Student: The target is Polycomb group RING finger protein 1: MASPPPGGPMAIAMRLRNQLQAVYKMDPLRNEEEVKVKMKELNEHIVCFLCAGYFIDATTITECLHTFCKSCIVKFLQTSKYCPLCSTKIHETQPLLNLKLDRVMQDIVYKLVPGLQESK

The starting minibinder is: NDDDEYIRVNAEFTDRDPSDFTRNQADRARILRRRAREALEEVDEEDISEEEKRRKQRRIIRKYLRFIRGLLAFRKIMLRIFRAYRRRRRRQ

The two are predicted to dock like this:
Amino acid sequence: MASPPPGGPMAIAMRLRNQLQAVYKMDPLRNEEEVKVKMKELNEHIVCFLCAGYFIDATTITECLHTFCKSCIVKFLQTSKYCPLCSTKIHETQPLLNLKLDRVMQDIVYKLVPGLQESK
Amino acid sequence: NDDDEYIRVNAEFTDRDPSDFTRNQADRARILRRRAREALEEVDEEDISEEEKRRKQRRIIRKYLRFIRGLLAFRKIMLRIFRAYRRRRRRQ
Repeated sequence: MASPPPGGPMAIAMRLRNQLQAVYKMDPLRNEEEVKVKMKELNEHIVCFLCAGYFIDATTITECLHTFCKSCIVKFLQTSKYCPLCSTKIHETQPLLNLKLDRVMQDIVYKLVPGLQESK
Repeated sequence: NDDDEYIRVNAEFTDRDPSDFTRNQADRARILRRRAREALEEVDEEDISEEEKRRKQRRIIRKYLRFIRGLLAFRKIMLRIFRAYRRRRRRQ
């Protein structure tokens, strides 16, 4: 705890804060189990590098296993044959051959980001 | 510094078996390790100095380890989420 001057008002403020925390933990209206995960940690795994948005039609490069939105990686590969993230050559001549739709990843993203599936 | 925004994931996870995700991530890690080994062996066969070989190989190792660590970190997060959903479904 940052140490404000001891006594009086700060001791009362701490006690009030503790009482409020206890009320939050006694909330009976939640019938669903929740898992708390930092958005920063989660987004590292479900955000497309090319558009900075959550994956839509998550598509994985089979050579390096980096994942992007399908439309983003297809557009990028019109002028490159290398992974945008790691520069691995995807294919000698036809990079689209080494793309795979990643249905497991897309299902996870839709479950983690409410409303995403409906808006696309 | 705990002012980061948090996501709360409720128990609407439905038909997907969590073992599919776990197997998918394990398969990705296995493939990446194999590709890293192949890349390191290819450098060993190049006609370049030993100093250049070591430099290329360190870069390769760093690249693959970073990605594998990311895969395992994501797997850890998702296993927490799946276990929470499984406990709830069993009570019903």

All structures and binding outcomes here are computed, not measured.

What happens with the binder swaps Arg28Tyr, Lys63Glu and Met78Glu?

Tutor: Arg28 hydrogen-bonds to the backbone of target Leu65 and pairs with Asp102, while Lys63 and Met78 touch target Cys86 and Ile108. The mutant comes out behind its parent, the starting design, with no reliable placement. Losing a salt bridge or putting charge against a hydrophobic residue could each hurt.

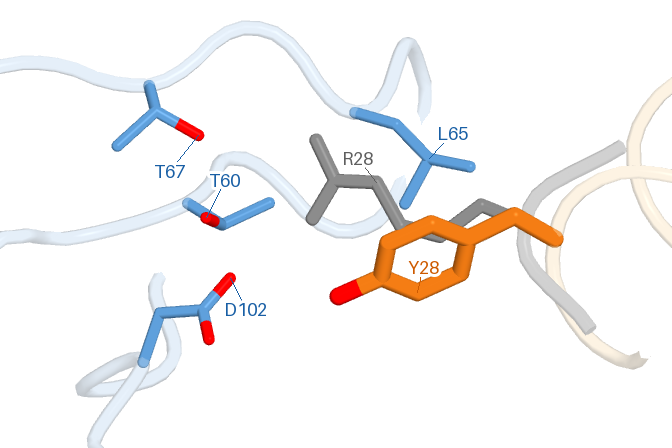
Arg28Tyr overlaid on the parent's pose, with the old side chain gray, the new one orange, and target residues including Leu65 and Asp102 blue. These views use one predicted model apiece and draw its polar contacts as dashes; a bond that most other predictions lack is treated as absent in the text.

Student: What about Glu12Ser, Arg35Glu and Ala84Asp?

Tutor: Arg35 forms a salt bridge with target Glu63 and bonds to the backbone there. Glu12 grazes target Lys111, and Ala84 grazes target Glu33 and Val35. This is a poorer predicted binder, and its position is uncertain. Both new acids may be repelled by target glutamates.

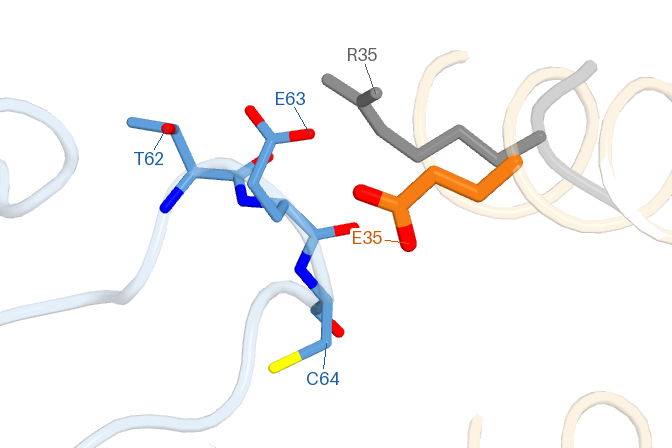
Arg35Glu overlaid near target Thr62, Glu63 and Cys64.

Student: And Glu12Gln, Phe74Tyr and Arg87Tyr?

Tutor: Phe74, on the second helix, rests against target His45, Ile46 and Met105. Arg87 pairs with target Glu33, and Glu12 is peripheral. The mutant scores below the parent and has no dependable pose. A hydroxyl may suit that largely nonpolar patch poorly, though the salt bridge goes too.

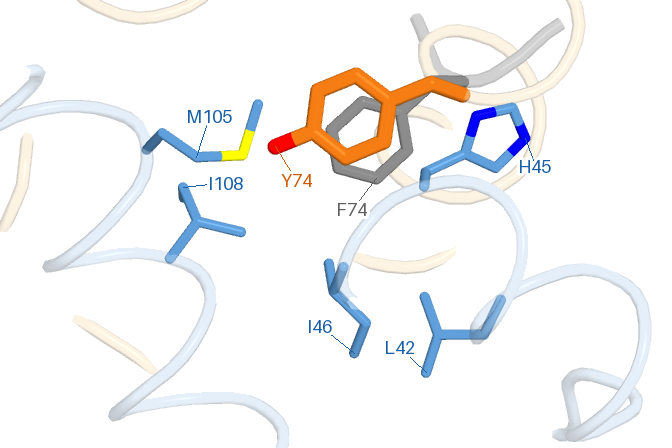
Phe74Tyr overlaid among target His45, Ile46 and Met105.

Student: How do Phe74Ser, Ile77Val and Arg87Trp fare?

Tutor: Besides those same contacts of Phe74 and Arg87, they alter Ile77, which meets target Val37. The prediction puts this mutant behind, without settling where it sits. The two smaller side chains probably leave hydrophobic surface uncovered.

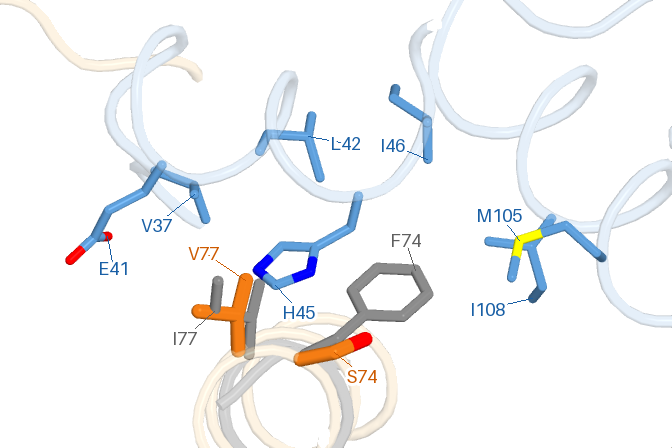
Phe74Ser and Ile77Val overlaid near target Val37, Ile46 and Met105.

Student: What of Leu32Val with Phe74Val?

Tutor: Leu32, on the first helix, touches target Leu65, while Phe74 covers the patch around target Ile46. This mutant also scores below the parent, with no trustworthy placement. Valine is hydrophobic but may be too short at either site.

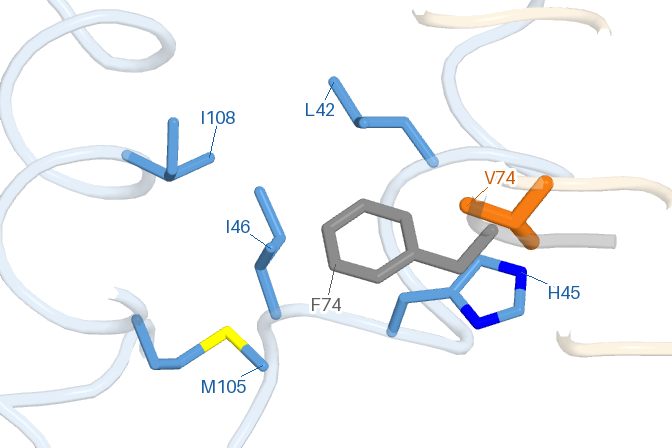
Phe74Val overlaid beside target His45, Ile46 and Met105.

Student: What do Tyr6Trp and Arg8Ser do?

Tutor: Both lie on the binder's strand. Tyr6 leans on target Lys36 and Lys38, and Arg8 pairs with target Glu34 but sits near the positive Lys36. The mutant comes out far ahead in the prediction and becomes the parent. Trp6 adds contact with target Val37, and Ser8 hydrogen-bonds to target Glu34. The binder shifts, bringing Met78 against target Leu112 and Ile7 away from target Leu42. A broader ring and less repulsion may both help.

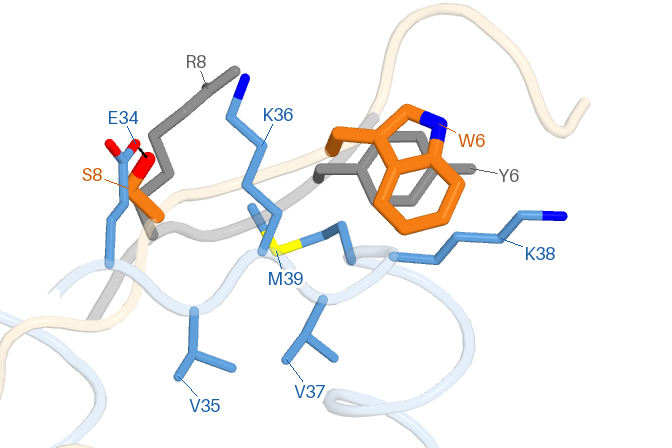
Tyr6Trp and Arg8Ser beside target Glu34 through Met39.

Student: How about Asp17Tyr, Phe67Ser and Ala84Val?

Tutor: Asp17 forms a salt bridge with target Lys111, Phe67 covers target Leu65 and His66, and Ala84 skims target Val35. The result is a poorer predicted binder. Tyr17 reaches target Asp107 and Ile108, and Val84 meets target Val35, but Ser67 keeps little contact. The gains apparently fail to repay the lost charge pair and packing.

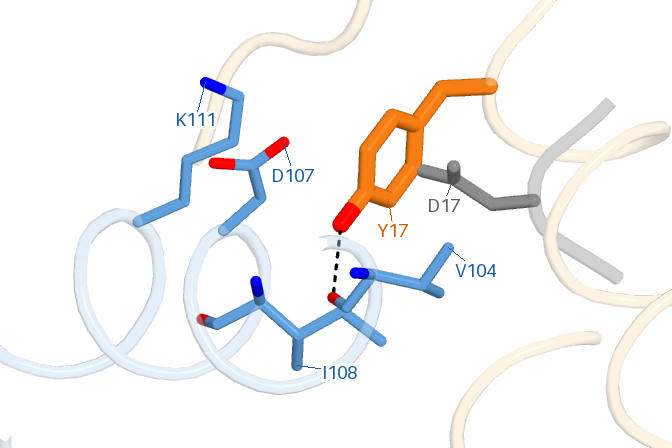
Asp17Tyr near target Val104, Asp107, Ile108 and Lys111.

Student: And Ala11Gln with Met78Leu?

Tutor: Ala11 touches target Lys111, and Met78 spans target Ile108 and Leu112. This mutant falls far behind in the prediction. Gln11 keeps its partner, but Leu78 misses target Leu112, and binder Phe82 leaves target Ile108. Methionine's long, flexible chain may fit here better than a branched one.

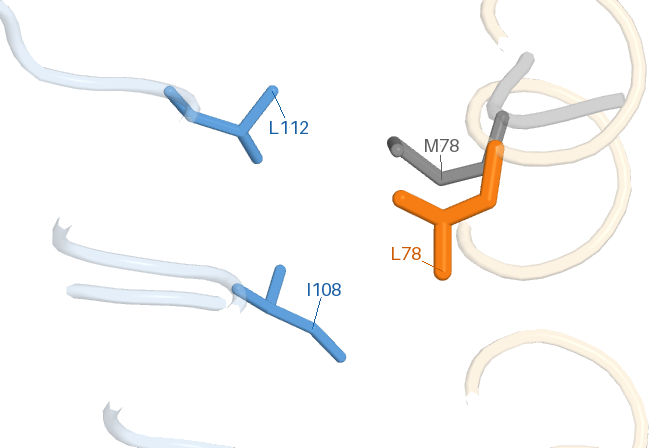
Met78Leu by target Ile108 and Leu112, with the parent laid onto the new pose.

Student: What comes of Ala73Glu and Arg80Ile?

Tutor: Ala73 grazes target His45, while Arg80 lies against target Val35 and bonds to the backbone of Lys36. The mutant scores far below the parent, its pose unresolved. Isoleucine's side chain cannot make that bond, and glutamate may crowd the interface.

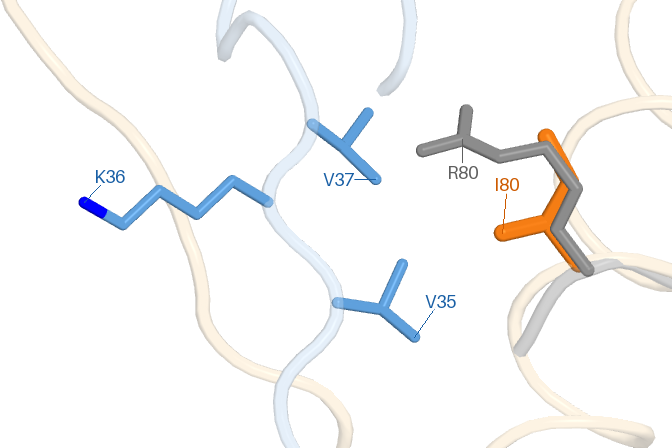
Arg80Ile overlaid near target Val35, Lys36 and Val37.

Student: What about Asp2Pro and Phe74Ile?

Tutor: Asp2 only brushes target Lys38, whereas Phe74 still sits against target His45, Ile46 and Met105. This is a much poorer predicted binder with no reliable placement. Proline could contribute, but the pattern suggests that the patch prefers a flat, nonpolar ring.

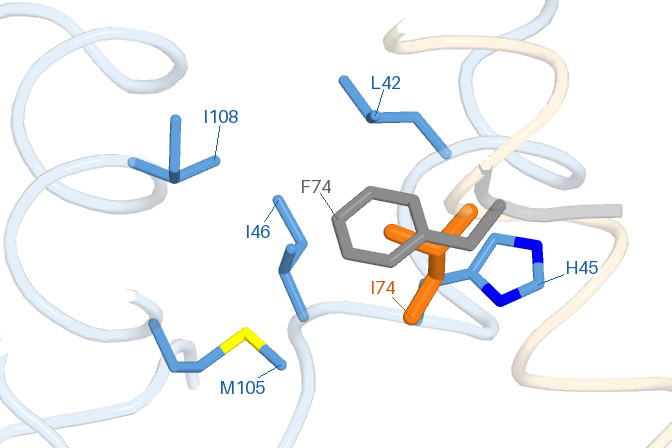
Phe74Ile overlaid among target His45, Ile46 and Met105.

Student: And Ala11Asn, Met78Phe and Arg88Tyr?

Tutor: Ala11 and Met78 contact the target helix carrying Ile108, Lys111 and Leu112, and Arg88 lightly touches target Glu33. The mutant lands far behind, with no clear pose predicted. A rigid ring may not fit where methionine does, though that swap isn't isolated.

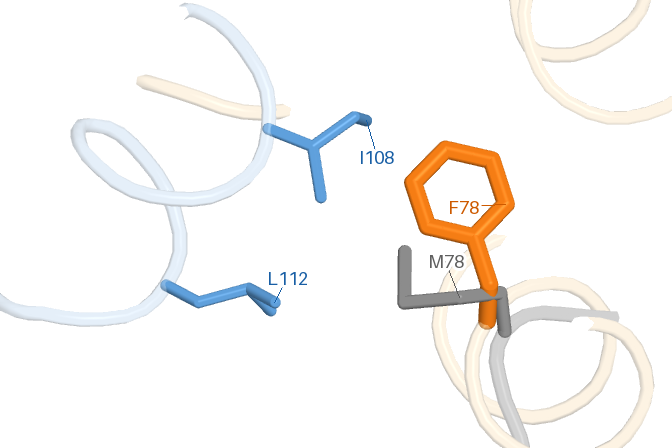
Met78Phe overlaid by target Ile108 and Leu112.

Student: How do Thr14Tyr and Arg91Tyr compare?

Tutor: Thr14 skims target Lys111, and Arg91 has no stable partner. The mutant scores far below the parent. Tyr91 finds target Met26, but Tyr14 makes no lasting contact. The binder moves, losing packing against target Ile108 and Leu112 and a bond to target Thr62, which probably outweighs the gain at the edge.

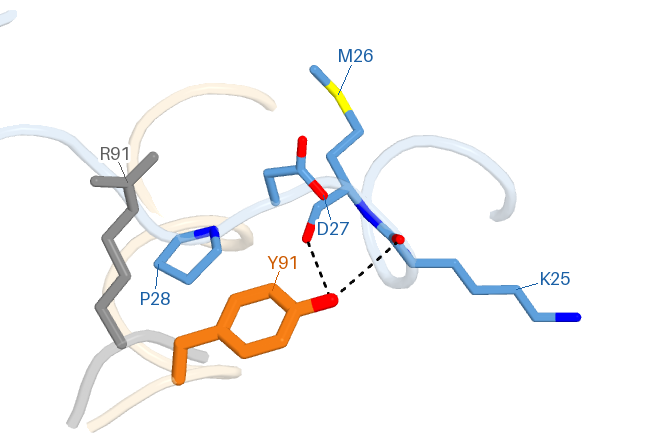
Arg91Tyr near target Met26, with the parent laid onto the new pose.

Student: What happens with Arg80Ser and Ile81Trp?

Tutor: Arg80 bonds to the backbone of target Lys36, and Ile81 lightly contacts target Val35, Val37 and Leu112. Predicted binding is much poorer, and the placement is uncertain. Serine is probably too short for that bond, and tryptophan may be too bulky.

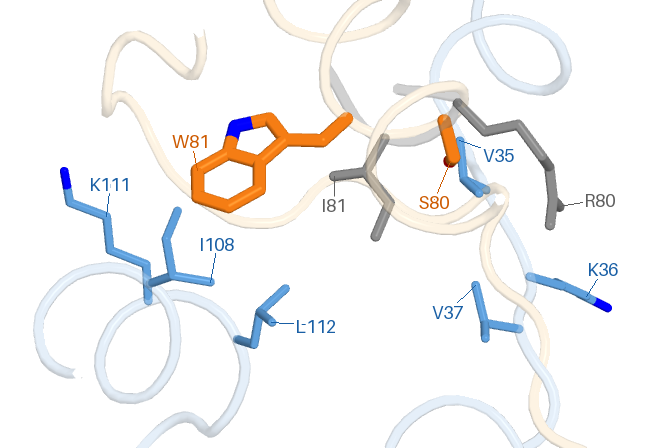
Ile81Trp and Arg80Ser overlaid near target Val35, Lys36, Val37 and Leu112.

Student: What of Arg16Ile and Asp47Gly?

Tutor: Neither loop residue holds a steady target contact in the parent. The mutant scores above it and becomes the new parent. Ile16 settles against target Asp107, Ile108 and Lys111, while Gly47 has no partner. In the shifted pose, Thr14 bonds to target Lys111 and Asn10 meets target Glu34, although binder Phe67 and Phe82 lose some packing. The added hydrophobic contact seems the likelier cause, but glycine could matter too.

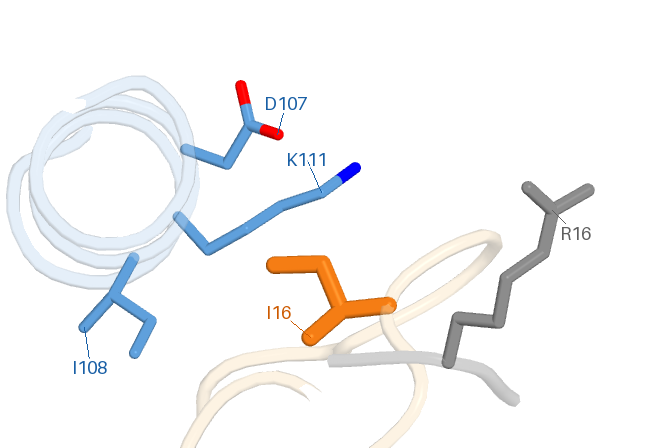
Arg16Ile by target Asp107, Ile108 and Lys111, with the parent laid onto the new pose.

Student: And Glu5Gly, Ser8Tyr and Phe67Arg?

Tutor: Glu5 pairs with target Lys25 and shares a backbone bond with target Met39. Ser8 touches target Glu34, and Phe67 touches target His66 and Cys86. This is a better predicted binder, so all three swaps carry forward. Gly5 keeps the backbone bond, and Arg67 stays against target His66. Tyr8 spreads across target Pro28, Arg30, Glu34 and Lys36, and its backbone bonds to that of target Lys25. That wider coverage plausibly outweighs the lost salt bridge.

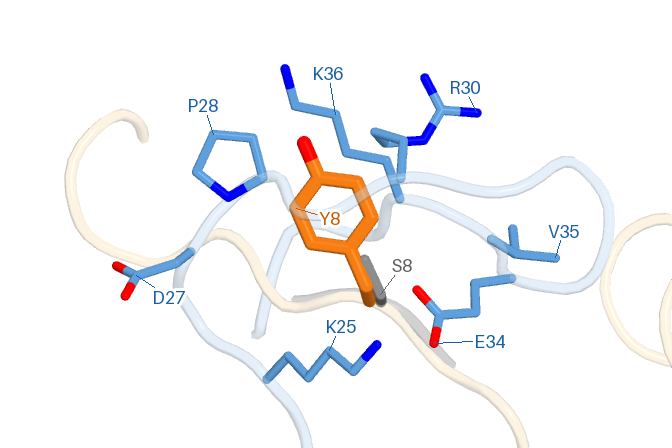
Ser8Tyr among target Lys25, Pro28, Arg30, Glu34 and Lys36.

Student: How about Ile7Leu and Ser19Ala?

Tutor: Ile7 nestles against target Leu20, Tyr24 and Met39, while Ser19 has no steady partner. The mutant comes out far behind in the prediction. Leu7 keeps its backbone bond to target Val37 but loses target Leu20 and Tyr24. The pose shifts, and binder Val9 slips off target Tyr24 and Val37. Isoleucine branches close to the backbone, which may suit both the strand and this surface.

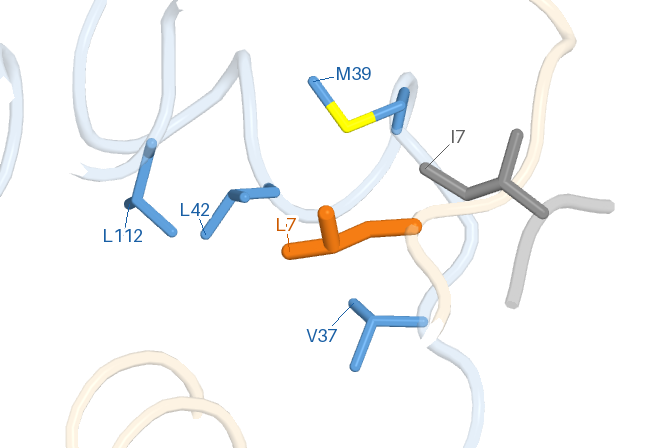
Ile7Leu near target Val37 and Met39, with the parent laid onto the new pose.

Student: Which design is best overall?

Tutor: The one carrying Glu5Gly, Tyr6Trp, Arg8Tyr, Arg16Ile, Asp47Gly and Phe67Arg. It is a far better predicted binder than the start, with a confidently modelled interface: NDDDGWIYVNAEFTDIDPSDFTRNQADRARILRRRAREALEEVDEEGISEEEKRRKQRRIIRKYLRRIRGLLAFRKIMLRIFRAYRRRRRRQ

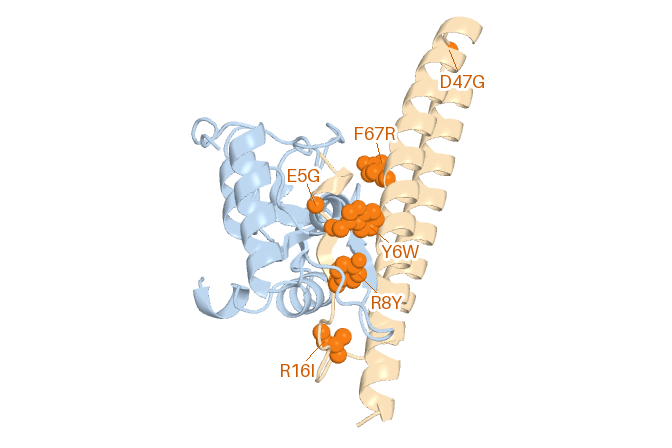
The final complex, with the target pale blue, the binder pale orange, and side chains that differ from the start as orange spheres.

Student: What does this target want from a binder?

Tutor: The swaps come in groups, so individual preferences are inferences. The predictions favor a binder strand paired with the target backbone from Val35 to Met39, with aromatic Trp6 and Tyr8 and branched, hydrophobic Ile7 and Val9. Against the target's helices, they favor nonpolar Ile16, the plain ring of Phe74 and flexible Met78. They also favor keeping Arg28 and Arg35 near target Asp102 and Glu63, and Arg80 within reach of the target backbone at Lys36.

They disfavor acids facing acidic or hydrophobic target surface, extra bulk at binder position 81, and edge contacts gained at the expense of central packing. Shape appears to matter as much as hydrophobicity, since even mutants with conservative swaps at binder positions 7, 74 and 78 score below their parents.